# Designing a minibinder against the programmed cell death toxin YdcE

The target is the programmed cell death toxin YdcE from Gemmataceae.

Target sequence: MSAPFQQGRIVWVELLDPQGRNPKRRPAVVLTTSAEIRSDGEVVVAALSSQIDQSPPEVSVEVPWHRNGHPRTKLNRRNVVVCTWLVTVTVRSIRPDDLGGVVPLAELVRVLEIVRSLQNGANQPPPETEANS

Starting binder sequence: MKYEILDIYFNQVYFDKKGELVFEFVAEVRDKDGNEKEIHIPMNKEHVKSIPGYKKDGYEGLEDFMEGLSAEQINKLIEKYQ

Predicted structure:
Amino acid sequence: MSAPFQQGRIVWVELLDPQGRNPKRRPAVVLTTSAEIRSDGEVVVAALSSQIDQSPPEVSVEVPWHRNGHPRTKLNRRNVVVCTWLVTVTVRSIRPDDLGGVVPLAELVRVLEIVRSLQNGANQPPPETEANS
Amino acid sequence: MKYEILDIYFNQVYFDKKGELVFEFVAEVRDKDGNEKEIHIPMNKEHVKSIPGYKKDGYEGLEDFMEGLSAEQINKLIEKYQ
Repeated sequence: MSAPFQQGRIVWVELLDPQGRNPKRRPAVVLTTSAEIRSDGEVVVAALSSQIDQSPPEVSVEVPWHRNGHPRTKLNRRNVVVCTWLVTVTVRSIRPDDLGGVVPLAELVRVLEIVRSLQNGANQPPPETEANS
Repeated sequence: MKYEILDIYFNQVYFDKKGELVFEFVAEVRDKDGNEKEIHIPMNKEHVKSIPGYKKDGYEGLEDFMEGLSAEQINKLIEKYQ
């Protein structure tokens, strides 16, 4: 049985836009490893956006969708994970009705590699081939 | 077979101390005494590359292959990682 609250889960949460404005219920993918998720703690999520062209492709990961809802993601329209749009959210604030599908492993790996590269870019050389899916 | 297999699913992926990916699946099992437990199956990239589903269709194939394993196959996999 899939855990409701695991890494790669899409959660629908109220997030401010990247400029800190316009609160809106948005899909976001849980990046915190499942072993570190605590019901009384916080998780890091990366927001999804249906505005595909609004972020650079090098920090965007398109996730699968289908008009009738994708079997894994449950998304019915095109979205990208915006890997620069990281938000910390309280686990208790996410209700069961806020839980969506899952980002498949291929896309999750690409997101994690991009996020790691961005964090290392502040302190370390970028990873070269490790960013590939 | 040592375990009754209740479920198997992808749990998490992370970078290890060397910066290499580790892929973890979880098997929910019941032992001969009736105790239910979770067995964590961490797989490095080398192991993932040996999985027929990965060889065929990459990570999508890996997920599909693992989800389709029989109870006998999952028990053999558990023995390898315990």

All structures here, and all effects judged at their interfaces, are computed predictions rather than measurements.

## Q12Y

The Q12Y variant is far less likely to bind, by the model, than the starting design, which remains the template (the best design so far, on which each variant is built). Gln12, in the binder's first strand, hydrogen-bonds to the backbone of the target's Ser34 and Ala35. Tyrosine rests against both residues, as well as Gln7 and Thr33, but gives up those bonds. The binder's Glu63 and Asp64 also lose contacts with the target's Arg72. Extra surface contact apparently cannot replace a well-placed amide.

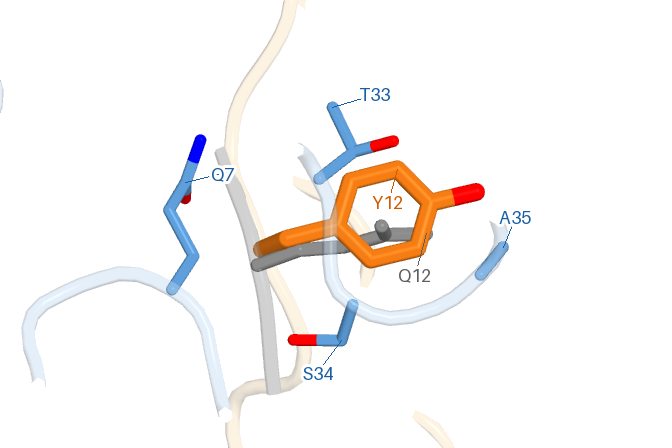
Q12Y beside the target's Gln7, Thr33, Ser34 and Ala35, with the old side chain in gray, the new one in orange and target residues in blue. Throughout, dashed lines are the polar contacts of just the one model drawn; the text counts only contacts that most of the models share.

## Q12N

With Q12N, the model again finds binding far less likely, and Gln12 stays. Asparagine keeps the amide but is one methylene shorter. It hydrogen-bonds to the target's Ser34 and no longer to Ala35, while the binder's Glu63 and Glu67 lose contacts with the target's Arg72. This suggests that reach matters as much as the chemical group.

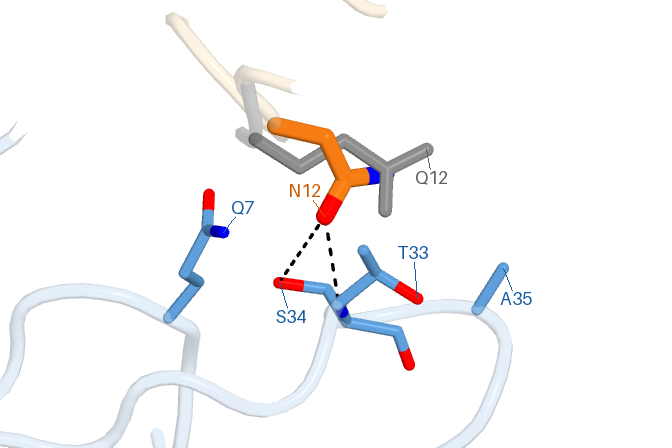
Q12N with the target's Gln7, Thr33, Ser34 and Ala35.

## L77F

L77F leaves the predicted likelihood of binding about the same and is not kept. The position lies in the binder's third helix, where neither leucine nor phenylalanine makes lasting contact with the target.

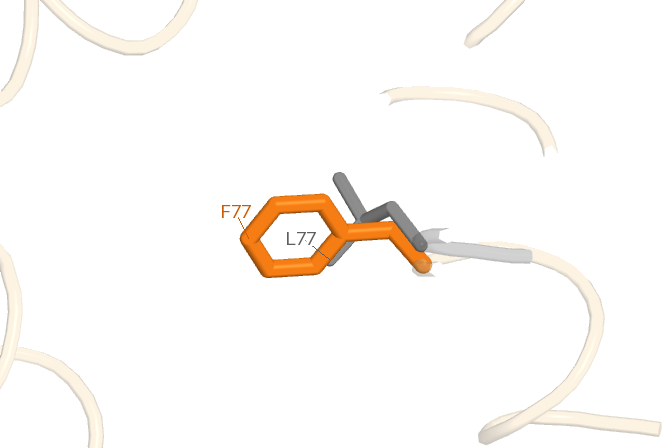
L77F, with no target residue near enough to be drawn.

## L21F

The model sees little difference with L21F, so the template stands. Leu21, in the binder's second strand, only grazes the target's Val109 and Glu113. The larger phenylalanine sits against both and against Leu112. However, the binder's Val13 loses the target's Leu108, and its Phe15 loses Leu112. The ring seems to redistribute hydrophobic contact with no net gain.

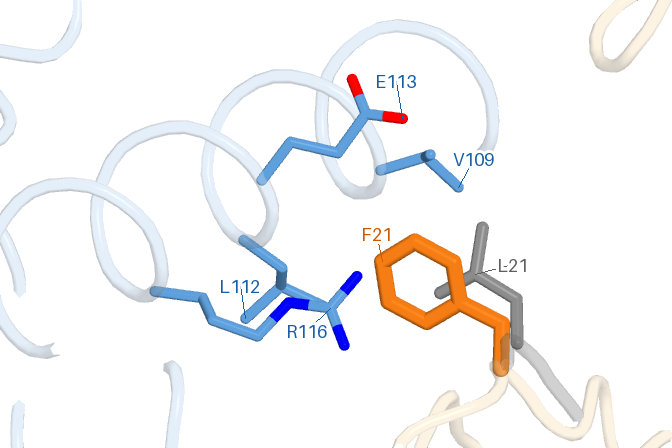
L21F with the target's Val109, Leu112, Glu113 and Arg116.

## Q12S/G19E/L62V

Together, Q12S/G19E/L62V make the design less likely to bind, by the model, and none is carried forward. Ser12 touches the target's Thr33 and keeps a hydrogen bond to the Ser34 backbone, but misses Ala35. In the second strand, Glu19 forms a salt bridge with the target's Arg116, which glycine hardly reached. In the second helix, Val62 loses leucine's faint contact with the target's Leu105.

The loss of Gln12 is a plausible cause, given the earlier replacements there, but this variant cannot separate the three effects.

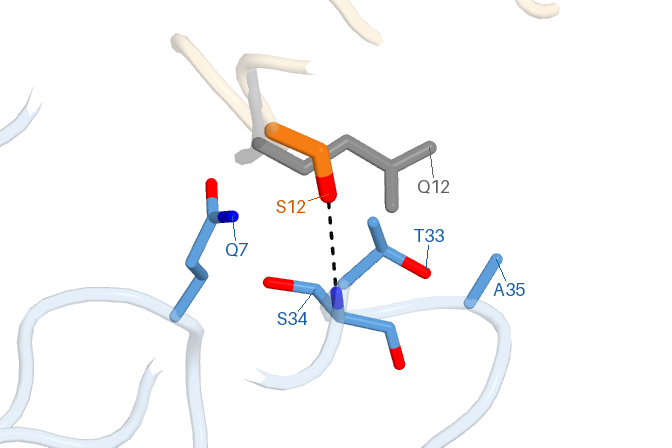
Q12S with the target's Gln7, Thr33, Ser34 and Ala35.

## F15S

Predicted binding becomes far less likely with F15S, and the variant is discarded. Phe15, in the binder's first strand, lies against Leu112, Glu113 and Arg116 on a target helix. An aromatic ring can cover both a leucine and the nonpolar stems of charged side chains, which a small, polar serine cannot do. With serine, the model cannot place the binder reliably, suggesting that Phe15 is an anchor.

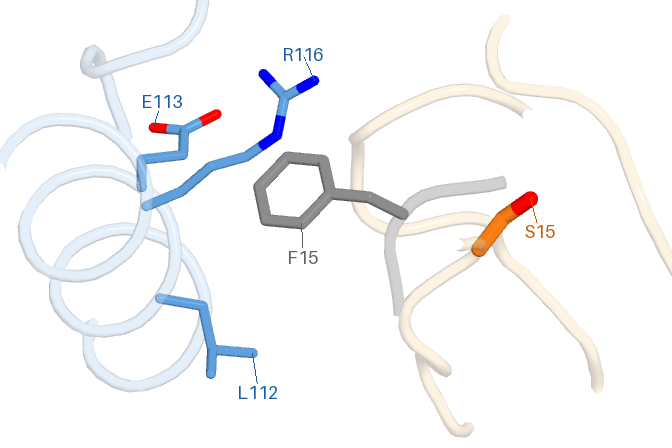
F15S laid onto the earlier design's pose, with the target's Leu112, Glu113 and Arg116.

## E63L

The E63L variant is more likely to bind, by the model, and becomes the template. Glu63, in the binder's second helix, touches the target's Arg72 and Leu105, with a salt bridge to the first and a hydrogen bond to the backbone of the second. Leucine keeps only the packing against Leu105.

Elsewhere, the binder's Glu60 takes over from Asp64 and Glu67 in pairing with the target's Arg72. The binder's Phe23 gains contact with the target's Val109, while its Phe10 loses Leu108. A nonpolar neighbor may suit Leu105 better than a carboxylate, which is costly to shield from water. Giving up a salt bridge need not hurt a design.

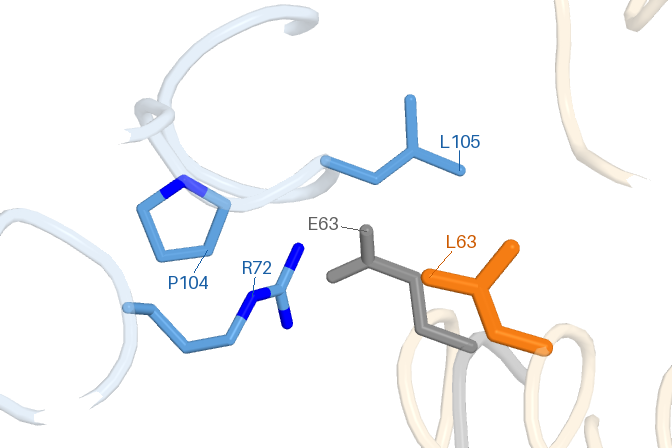
E63L with the target's Arg72, Pro104 and Leu105.

## L21E

L21E makes binding far less likely in the model, so Leu21 is retained. Where leucine lightly touches the target's Val109 and Glu113, glutamate presses against Glu113 and brings two negative charges together. The binder's Val13 gains contact with the target's Leu112, but this does not compensate. Since phenylalanine is tolerated here, charge repulsion is a likelier explanation than size.

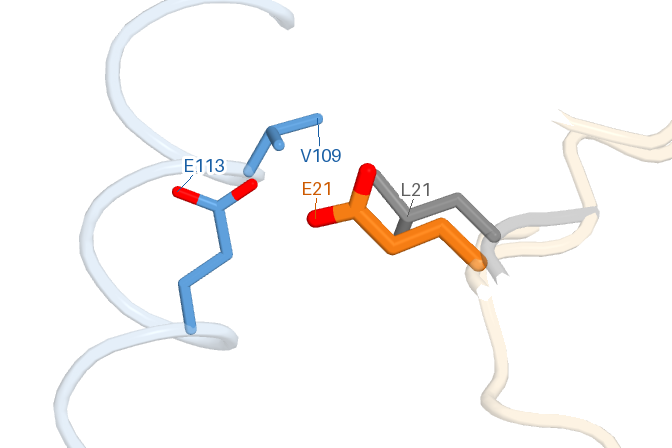
L21E with the target's Val109 and Glu113.

## Y9H

With Y9H, the modelled chance of binding is essentially unchanged, and the template keeps tyrosine. Either ring at this first-strand position only brushes the target's Ser2. The binder's Leu63 also loses its contact with the target's Leu105, without an evident cost.

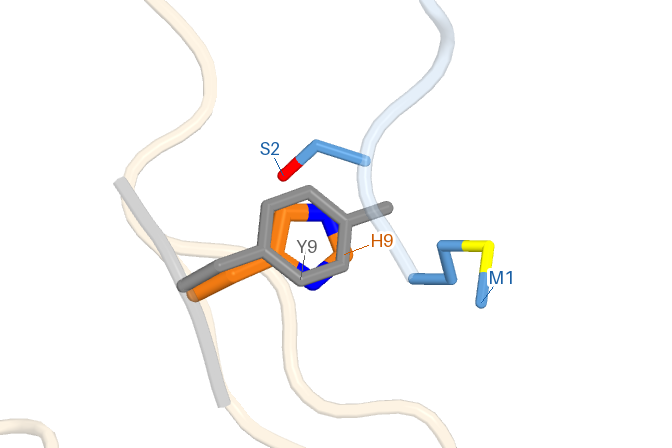
Y9H with the target's Met1 and Ser2.

## Y59H

By the model, Y59H is less likely to bind, and it is set aside. Tyr59, in a binder loop, covers the target's Leu105, Ala106 and Val109. Histidine holds the first two but loses Val109. Its smaller, more polar ring is probably a poorer cover for this hydrophobic face of the helix.

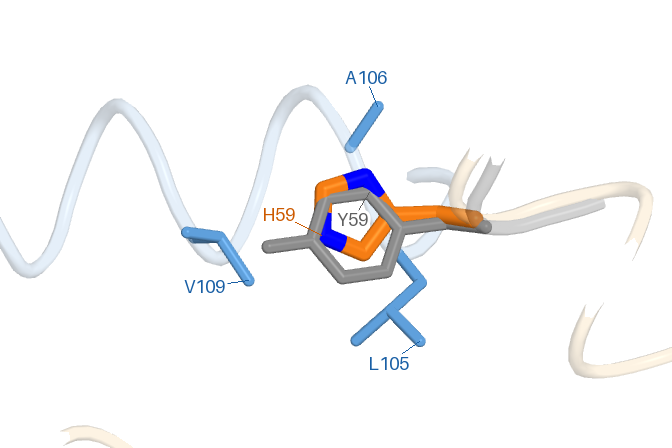
Y59H with the target's Leu105, Ala106 and Val109.

## F15D/E28S/L63E

The combination F15D/E28S/L63E is far less likely to bind, by the model, and is dropped. No reliable pose emerges, so only the old contacts can guide us. Phe15 covers the target's Leu112, Glu113 and Arg116, Leu63 meets its Leu105, and Glu28, in the second strand, scarcely reaches its Ser2.

Asp15 is the main suspect, because it removes the ring that already appears essential and could put a negative charge near the target's Glu113. L63E also undoes an earlier gain, and no single replacement is isolated here.

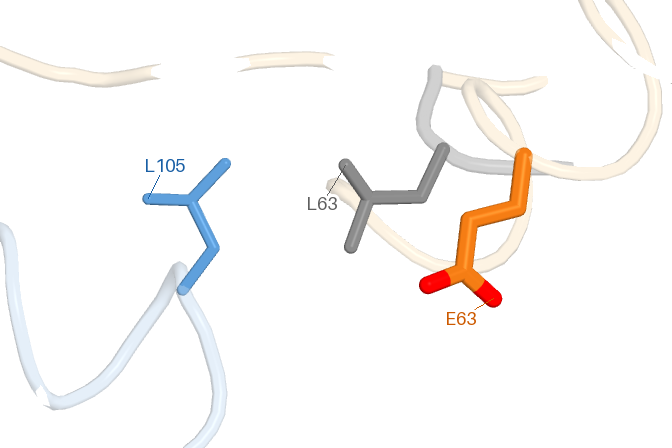
L63E laid onto the earlier design's pose, with the target's Leu105.

## N11Y/G19D/G58K

The model finds binding more likely with N11Y/G19D/G58K, and all three replacements pass into the template. In the first strand, Tyr11 preserves the backbone hydrogen bond that Asn11 makes to the target's Ser34. It adds packing on Ser34 and Ala35 and a hydrogen bond to the Ala35 backbone. Asp19 supplies a carboxylate where glycine has no side chain, forming a salt bridge with the target's Arg116. Lys58, in a loop, just reaches the target's Ala106, with which glycine has no steady contact.

The surroundings adjust too. The binder's Phe10 gains a backbone hydrogen bond to the target's Gln6 and contact with Leu108, and its Leu21 settles against Val109. Meanwhile, the binder's Tyr59 loses the target's Leu105 and Ala106, and its Glu60 loses Arg72. Tyr11 and Asp19 both offer plausible reasons for the gain, but the credit belongs to the set.

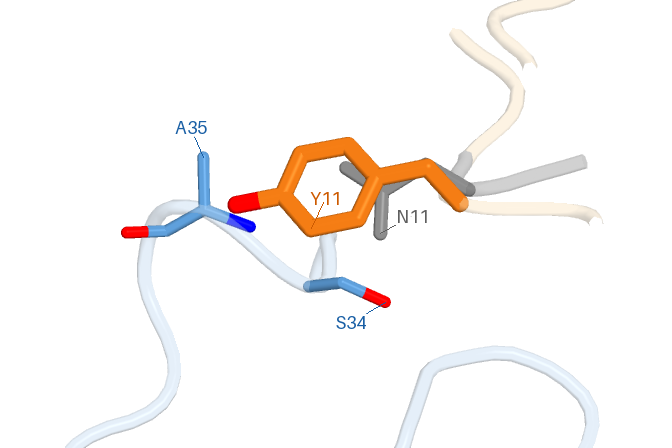
N11Y with the target's Ser34 and Ala35.

## V13P

V13P is far less likely to bind in the model's view, and valine stays. Val13, in the binder's first strand, makes a backbone hydrogen bond to the target's Gln7 and rests its side chain on Leu108. Proline has no backbone NH to donate, and its ring restricts the shape of a strand. It probably disrupts this stretch of the interface, since the model no longer finds a dependable pose.

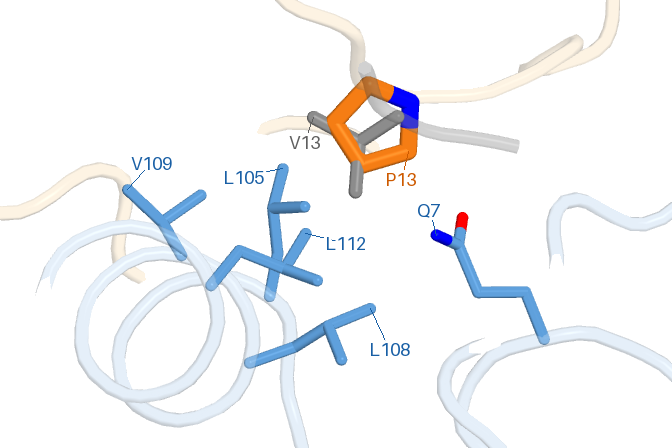
V13P with the target's Gln7, Leu105, Leu108, Val109 and Leu112.

## Y14W

Y14W is about as likely to bind as the template, by the model, and is not adopted. Although position 14 lies between the binder's Val13 and Phe15, both tyrosine and tryptophan merely skim the target's Thr33. Neighboring side chains in a strand point in opposite directions, which may explain why the larger ring gains nothing. The binder's Tyr11 loses its hydrogen bond to the target's Ala35 with little apparent effect.

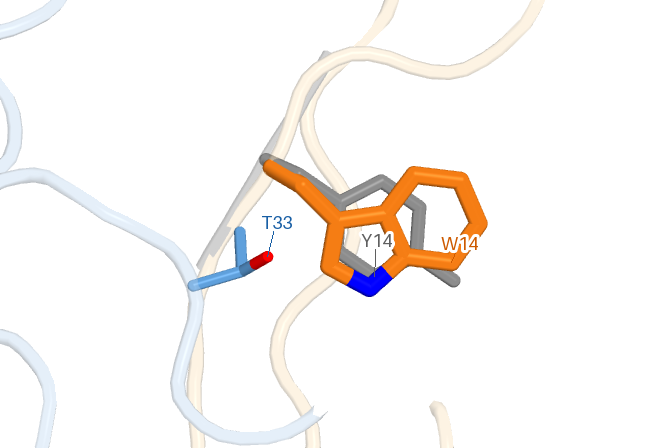
Y14W with the target's Thr33.

## D19Q

The predicted likelihood of binding hardly moves with D19Q, and Asp19 remains. Aspartate's salt bridge to the target's Arg116 gives way to hydrogen bonds from the side chain and backbone of Gln19. A neutral polar partner appears to serve as well, so the charge is probably dispensable.

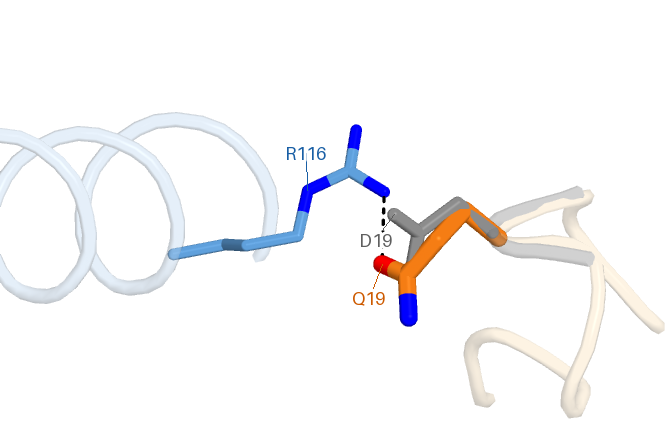
D19Q with the target's Arg116.

## L6V

For L6V, the model predicts much the same chance of binding, and the template is unchanged. Neither side chain at this first-strand position stays in contact with the target. The hydrogen bond from the binder's Tyr11 to the target's Ala35 disappears again, further suggesting that it contributes little.

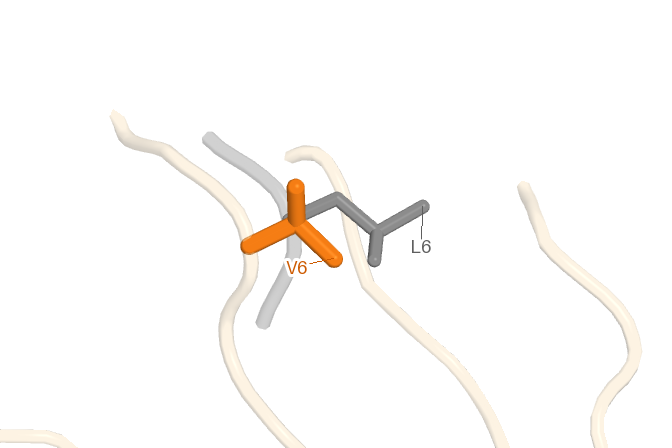
L6V, with no target residue within drawing range.

## P42S

With P42S, the design is more likely to bind, by the model, and the variant becomes the template. Neither proline nor serine at this position in the binder's third strand touches the target steadily, so the contacts do not explain the gain. Serine restores a backbone NH and may help the strand form, but that is conjecture.

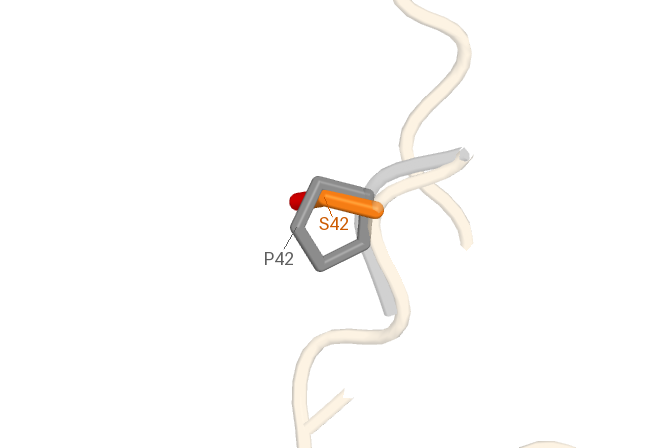
P42S, with no target residue close enough to appear.

## The resulting design

The best design carries N11Y/G19D/P42S/G58K/E63L. By the model, it is far more likely to bind than the starting design, and its interface is predicted with confidence.

Final binder sequence: MKYEILDIYFYQVYFDKKDELVFEFVAEVRDKDGNEKEIHISMNKEHVKSIPGYKKDKYEGLLDFMEGLSAEQINKLIEKYQ

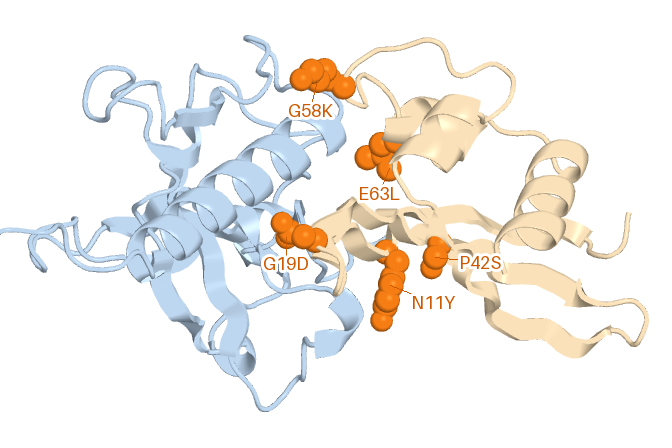
The whole final complex, with the target in pale blue, the binder in pale orange and side chains that differ from the start as orange spheres.

## What this target wants from a binder

The predictions favor a binder strand that hydrogen-bonds to the target at Gln6, Gln7, Ser34 and Ala35. The backbones of the binder's Phe10, Tyr11 and Val13 take part, and position 12 does best with glutamine, whose amide reaches the backbone of both Ser34 and Ala35. Tyrosine at position 11 fits here, though it is tested only alongside other replacements.

The predictions also favor hydrophobic cover for the target helix running from Leu105 to Arg116. On the binder, Phe15 appears to be the anchor, supported by Phe10, Val13, Leu21, Phe23 and Leu62. Tyrosine is preferred to histidine at position 59, and leucine to glutamate at position 63.

Polar partners suit the target's arginines. In the final design, the binder's Asp64 and Glu67 pair with Arg72, although these pairings shift between variants. Either aspartate or glutamine at binder position 19 serves Arg116. Away from the interface, serine is favored over proline at position 42.

The predictions argue against shortening or enlarging the binder's Gln12, putting proline at position 13, replacing Phe15 with a small polar residue, or placing an acidic side chain at position 21 beside the target's Glu113.